# Mutating a helical minibinder against a putative butyrate kinase

A methionine flanked by two glutamates gave this site its character, placing a flexible, greasy side chain in the middle of an acidic stretch. It belonged to the target, putative butyrate kinase 2 from Intestinibacter sp., and the binder was a three-helix design of 64 residues.

Target sequence: MDYHQLNLVVTHLGGGITSSLHSHGRIIDMISDDEGAFSPERAGGLPIQKVIGECMNSGTTYKDMMRKVQRQGGLMDHLATTDLREVEHRILEGDEYAKLVYDAMALNVSKDIARLSTVVNGQVDAIILTGGIAYSRPFTAEVTQRVKWIAPVKILAGENEMEALAHGALRVLRGEEEAHTYTFQPLENC

Starting binder: MSKEDQIIVSILAARVMSLVGTDDPDDPRYQRQFRQGLRIVERLDDQDDPVVRGLRSQLQSLLR

Predicted starting complex, target first:
């Protein structure tokens, strides 16, 4: 039996953003997409007293409130899009508010990773960024800059098949492939 | 478990977590991925490891 055990932070960057801390292959702490960082579609963690006020005083329904926080939050709420490429285009054209929101999302993701690292006293062997947003070099570079002091950051972009995702992660962690660009198959029109 | 199996199990577990959060686990796209995950887990060397058994059981419970 192998006595060396790995501590990994895995962050999925999709319409919702989730992060988990794995020790010996087991999830020992996690940050779900309804807490922590806001994401393209999800509001993330919100001040609970303000949420209570909105539910009690606005005439909203459970269904409408759930839609608001699960599908109309985050980037959609602030910028009316869930498409990070569109946000990046607006930033290149000088949209300062788009830049602020974009940087805030990257900062929030970075805080989630750092928060999880405390569970193992910072003894993290690798931080893995995956999901569709992991294709964004500017976004992942910003997150990497903020968390690389914790552990090496490995990029495993895509929403692809589990078998090739796991296989690709092995190659990235062994240093056999460039971390920021791995995709598990040539993509058609996903 | 070997280091390699720890990496595989961790990536699979993280992916399962991301798919079953607020989304419908019965979605055919997710069902395909759960089947793939189960095939991978069933090929790991240490089938009696508690983490491997737990992930296998979770994937089995998610399949329709």
């Amino acid at each position: 039996m192998d006595y060396h055990q790995l501590n990994l932070v895995v962050t999925h960057l999709g319409g919702g953003i989730t992060s988990s801390l794995h020790s010996h292959g087991r999830i020992i702490d996690m940050i779900s997409d309804d807490e922590g960082a806001f994401s393209p579609e999800r509001a993330g963690g919100l001040p609970i007293q303000k949420v209570i006020g909105e539910c009690m005083n606005s005439g909203t329904t459970y269904k409408d409130m759930m839609r608001k926080v699960q599908r109309q939050g985050g980037l959609m709420d602030h910028l009316a899009t869930t498409d990070l490429r569109e946000v990046e285009h607006r930033i290149l054209e000088g949209d300062e508010y788009a830049k602020l929101v974009y940087d805030a999302m990257a900062l929030n993701v970075s805080k989630d990773i750092a928060r999880l690292s405390t569970v193992v006293n910072g003894q993290v062997d690798a931080i893995i960024l995956t999901g569709g947003i992991a294709y964004s070099r500017p976004f992942t570079a910003e997150v990497t800059q903020r968390v690389k002091w914790i552990a090496p950051v490995k990029i495993l972009a895509g929403e692809n098949e589990m078998e090739a995702l796991a296989h690709g992660a092995l190659r990235v962690l062994r240093g056999e492939e460039e971390a920021h660009t791995y995709t598990f198959q040539p993509l058609e029109n996903c | 478990m070997s280091k390699e199996d720890q990496i595989i199990v961790s990536i699979l577990a993280a992916r399962v977590m991301s798919l079953v959060g607020t989304d419908d686990p019965d979605d055919p796209r997710y069902q395909r991925q759960f089947r793939q995950g189960l095939r991978i887990v069933e090929r790991l060397d240490d089938q009696d490891d508690p983490v491997v058994r737990g992930l296998r059981s979770q994937l089995q419970s998610l399949l329709r």

The binder's first helix lay across the target's strands and alongside the helix carrying that methionine, M162. Its second helix met M162 and the neighbouring E161 and E163. All structures and outcomes here are predictions from a structural model, plausible but never verified by measurement. Each mutant was made from and compared with the reference, the best design up to that point.

## 1. R32→L and D46→N

With R32→L and D46→N, predicted binding was weaker than for the starting design. R32, in the second helix, had formed a salt bridge with target E161, which leucine cannot do, while loop residue D46 had no steady partner. The lost charge pair was the likelier cause, although the mutant could not be placed reliably on the target.

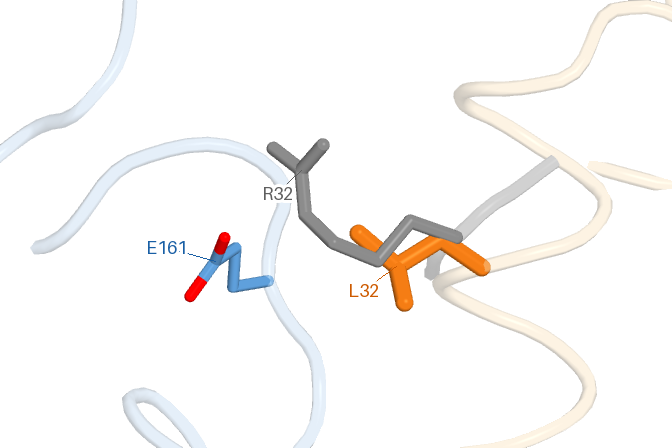
R32→L beside target E161, with the old side chain gray, the new one orange and the target blue. Each close-up shows one of several predicted models, with close polar atoms joined by dashes; the description keeps to bonds found in a majority of the models.

## 2. M1→F and I40→L

The mutant carrying M1→F and I40→L underperformed badly in silico. Binder M1 had only grazed the target, whereas I40 in the second helix had rested against target M162 and E163. Leucine branches farther from the backbone and may have fitted there less well, but no dependable pose emerged to show it.

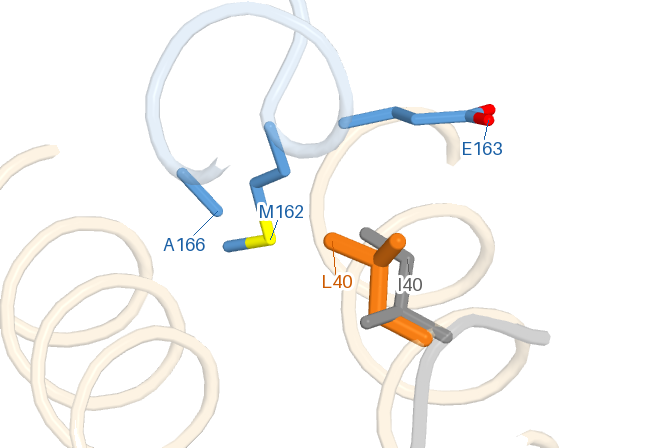
I40→L, overlaid on the reference pose, near target M162, E163 and A166.

## 3. S10→T, A13→I and D46→E

Computed binding went down sharply with S10→T, A13→I and D46→E. In the first helix, S10 had sat against target H22 and A13 against target I27. Both gained branched side chains, so crowding against the strands was plausible, though the mutant's placement was uncertain and the loop mutation could not be excluded.

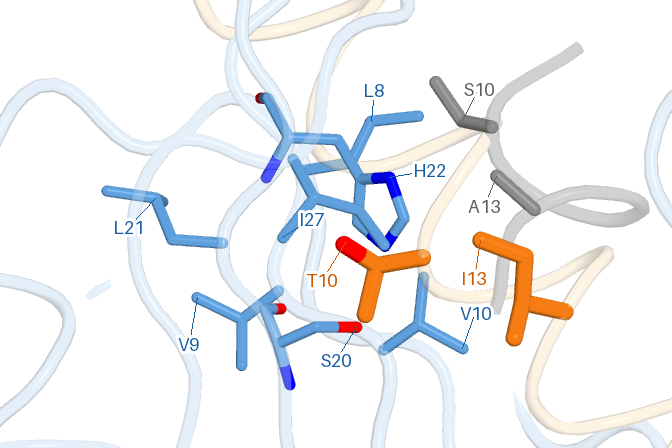
S10→T and A13→I, overlaid on the reference pose, near target V10, S20, H22 and I27.

## 4. M1→R, K3→T and V9→H

Together, M1→R, K3→T and V9→H were expected to reduce affinity greatly. Beyond the loosely engaged M1, binder K3 had leaned on target L6, and V9 on the target loop at G25. Threonine has less reach than lysine, and histidine is larger and more polar than valine. Either could have mattered, but the new contacts remained unresolved.

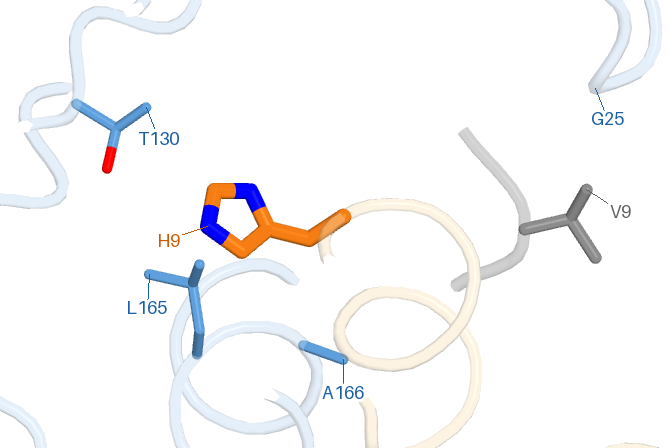
V9→H, overlaid on the reference pose, with target G25, T130, L165 and A166.

## 5. I8→V and I40→T

Predicted binding was much weaker after I8→V and I40→T. Binder I8 had touched target L170, and I40 had covered target M162 and E163. Both mutations trimmed nonpolar surface facing the same target helix, and threonine added a hydroxyl. That may explain why no convincing complex was found.

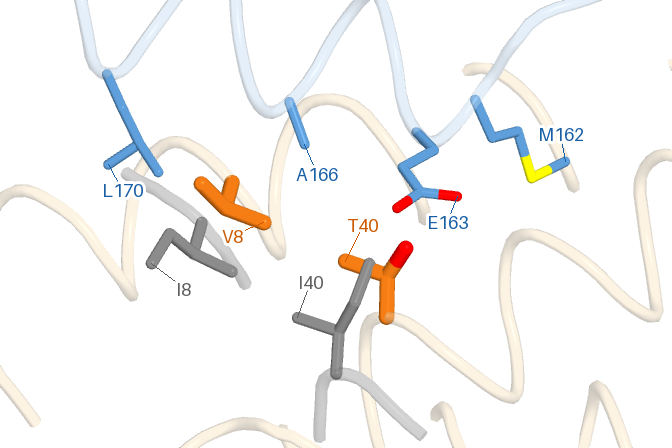
I8→V and I40→T with target M162, E163, A166 and L170.

## 6. I8→Y, I11→F and Q33→F

Introducing I8→Y, I11→F and Q33→F sent computed binding far down. Binder I11 had occupied a hydrophobic pocket between strands and helix, lined by target V10, I128, L165, A166 and A169, while I8 and Q33 had met target L170 and M162, respectively. The aromatic rings may have been too bulky together, but with the pose in doubt none could be singled out.

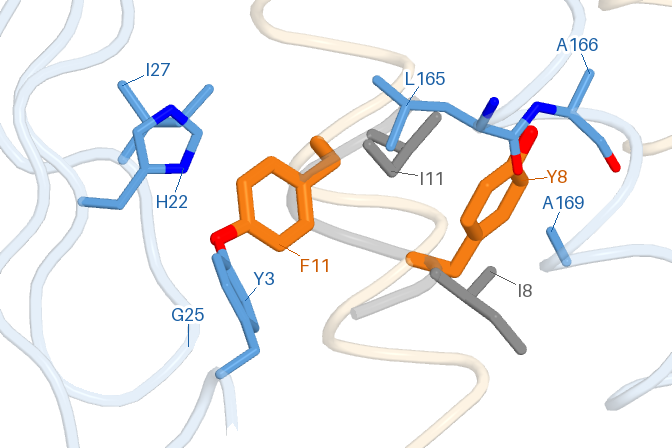
I11→F and I8→Y with target residues including H22, I27, L165, A166 and A169.

## 7. Q6→D and A14→L

The Q6→D and A14→L mutant underperformed the reference by a wide margin in silico, and its position was poorly defined. Binder Q6 had hydrogen-bonded to the backbone of target H4 and L6, a role ill suited to the shorter aspartate, which lacks an amide donor. A14 had faced target V10, where leucine may have lacked room.

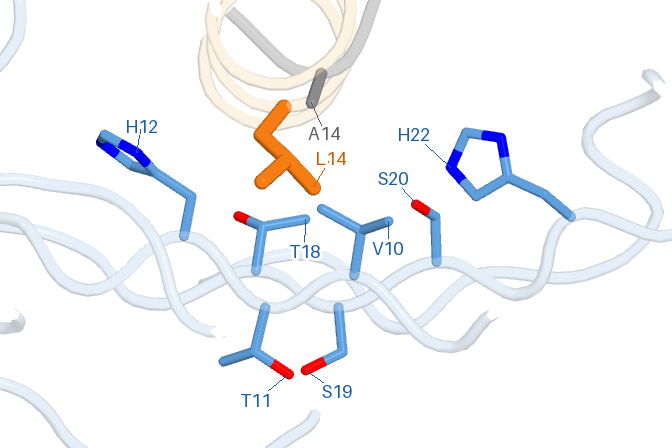
A14→L with target residues including V10, H12, T18 and S20.

## 8. K3→M and I7→L

A large loss of affinity was predicted for K3→M and I7→L. Both binder positions had contacted target L6, and I7 had also reached target A169, L170 and L173. Methionine and leucine are reasonable partners for such a nonpolar surface, so the old contacts did not explain the loss, and the new ones were uncertain.

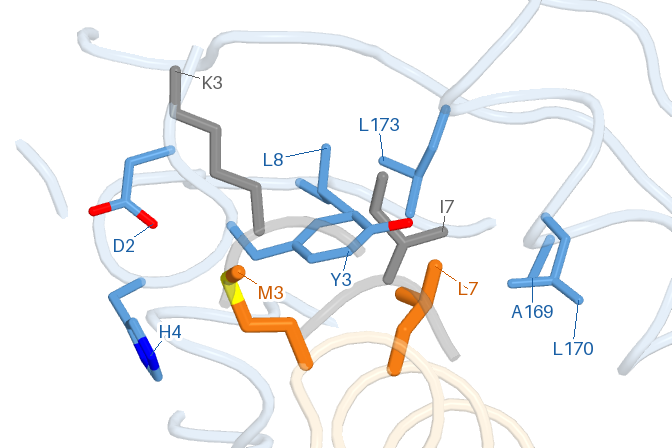
I7→L and K3→M with target residues including H4, L8, A169, L170 and L173.

## 9. E4→M and Q33→K

With E4→M and Q33→K, computed binding fell steeply, leaving the starting design as the reference. Binder E4 had lain against target L170 and paired with target R174, and Q33 had touched target M162. The mutations removed that charge pair and made the binder more positive, but without a trustworthy pose the cause stayed open.

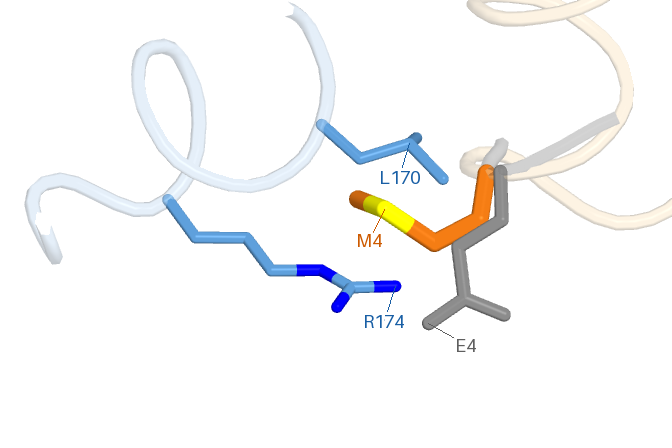
E4→M, overlaid on the reference pose, near target L170 and R174.

## 10. I11→L and M17→W

The mutant carrying I11→L and M17→W far outperformed the starting design in silico and became the reference. Binder L11 kept most of the hydrophobic pocket, exchanging target A166 for L156. Farther along the first helix, M17 had touched target S20 and M30, whereas W17 spread over target T18, M30, I31 and S32.

Elsewhere, binder M1, I8 and V16 picked up target H24, A166 and M162, respectively. Binder I7 and I8 left target L170, and E4 lost its salt bridge to target R174, so those contacts appeared dispensable here. A better pocket fit and the broad indole ring were both plausible contributors, but neither mutation was tested alone.

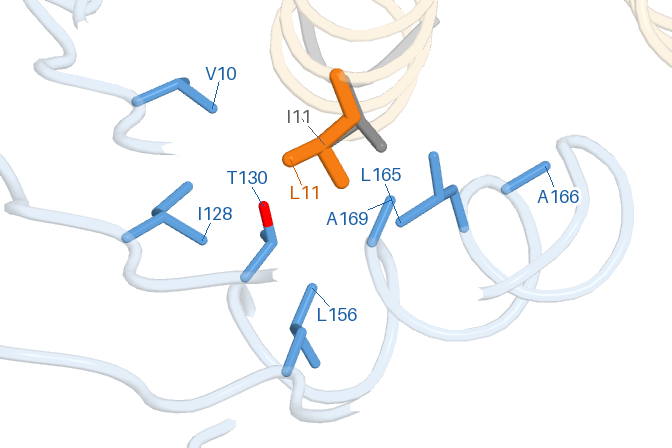
I11→L among target V10, I128, T130, L156, L165, A166 and A169.

## 11. E4→Y and S10→Y

Predicted binding became far weaker with E4→Y and S10→Y. Binder E4 by then only brushed the target helix, while S10 still sat against target H22. As in the mutant containing S10→T, no reliable pose emerged. This suggested little spare room at position 10, although both enlargements came with other mutations.

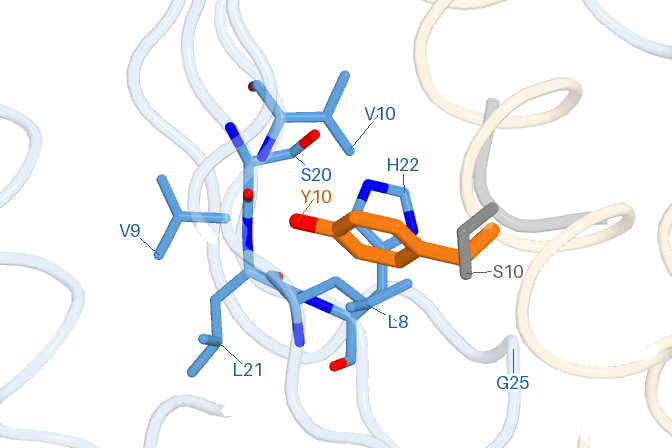
S10→Y, overlaid on the reference pose, near target L8, V10, S20 and H22.

## 12. S18→E, V51→G and G54→E

Computed binding went up with S18→E, V51→G and G54→E, and all three were carried forward. Binder S18 had scarcely reached target T18, but E18 lay against target H12 and hydrogen-bonded to it, despite the nearby negative charge of target E159.

In the third helix, G51 gave up most of valine's packing against target G25 and R26, while E54 formed a salt bridge with R26 from a previously idle position. Binder Q33 also lost touch with target M162. The new polar contacts probably outweighed the lost packing, though their shares could not be separated.

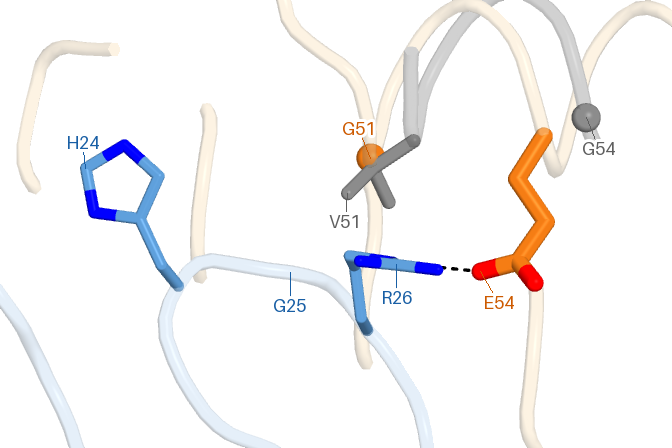
V51→G and G54→E beside target H24, G25 and R26.

## 13. Q6→R, E18→S and R32→N

The combination of Q6→R, E18→S and R32→N was expected to reduce affinity substantially. Binder R6 traded the backbone hydrogen bonds with target H4 and L6 for bonding to the backbone of target H24. S18 still touched target H12 but lost the hydrogen bond, and N32 gave up the salt bridge with target E161.

Binder M1 and D49 also let go of target H24. New contacts from binder Q33 and Q36 to target M162 and E163 apparently did not compensate for the polar interactions removed.

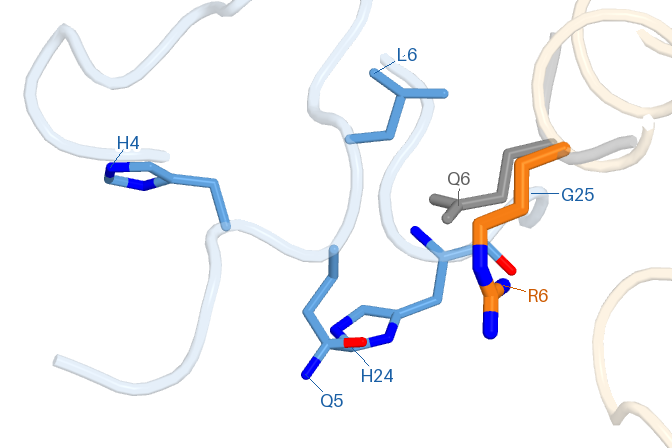
Q6→R among target H4, Q5, L6, H24 and G25.

## 14. E4→Y, A13→R and F34→W

After E4→Y, A13→R and F34→W, the design underperformed heavily in silico. Binder Y4 lay along target L170, L173 and R174 and hydrogen-bonded to E177, and W34 settled against target M162, where both predecessors had made only glancing contact. R13 kept alanine's contact with target I27 and bonded to the backbone of G25, but brought its positive charge close to target R26.

The first helix also repacked: I7 lost target A169 and V172, I8 shifted from target A166 to L170, and W17 gained target S19 and S20. Repulsion or disturbed packing may have cost more than the added contacts were worth.

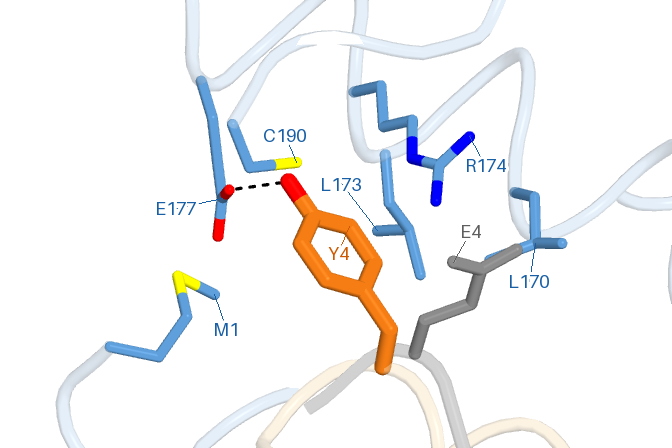
E4→Y with target residues including L170, L173, R174 and E177.

## 15. E18→D and F34→K

E18→D and F34→K made predicted binding much weaker and left the pose uncertain. Aspartate kept the negative charge that had lain near target E159, but may have been too short to bond to target H12. Binder F34 had only skimmed target M162, so any harm from lysine might have come through the binder's own packing.

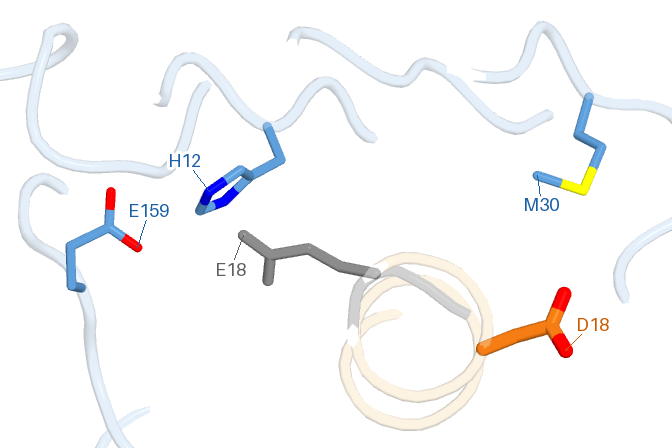
E18→D, overlaid on the reference pose, near target H12, M30 and E159.

## The final design and what the target favored

The best design was mutant 12, which carried I11→L, M17→W, S18→E, V51→G and G54→E. It far outperformed the start in silico, and its interface was modelled with confidence.

Final binder: MSKEDQIIVSLLAARVWELVGTDDPDDPRYQRQFRQGLRIVERLDDQDDPGVRELRSQLQSLLR

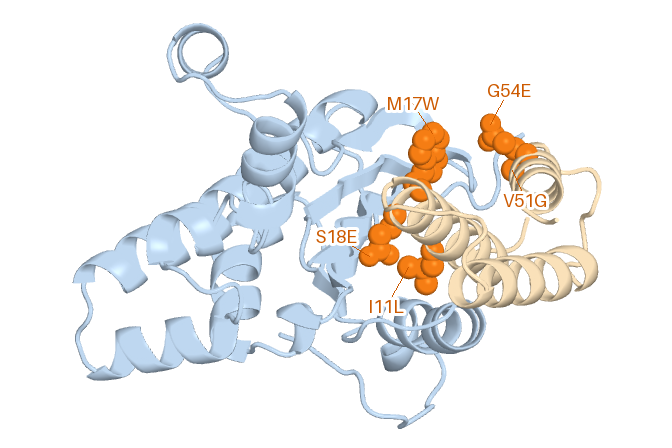
The final complex, with the target pale blue, the binder pale orange and side chains that differ from the start as orange spheres.

The predictions favored an aliphatic face on the binder's first helix, with L11 in the pocket around target V10, I128 and L165, and I7 and I8 against the target helix. Binder L12, V16 and I40 gathered around target M162, and a broad W17 lay on target M30. Small side chains at binder positions 10, 13 and 14 seemed to suit the strands.

Around that core, the predictions favored polar side chains long enough to reach their partners: Q6 for the target backbone at H4 and L6, E18 for target H12, R32 and Q36 for target E161, and E54 for target R26. They disfavored mutants that enlarged the small positions, replaced I7, I8 or I40, put a positive charge near target R26, or removed those polar links. Since every mutant combined mutations, each single-position preference remained an inference.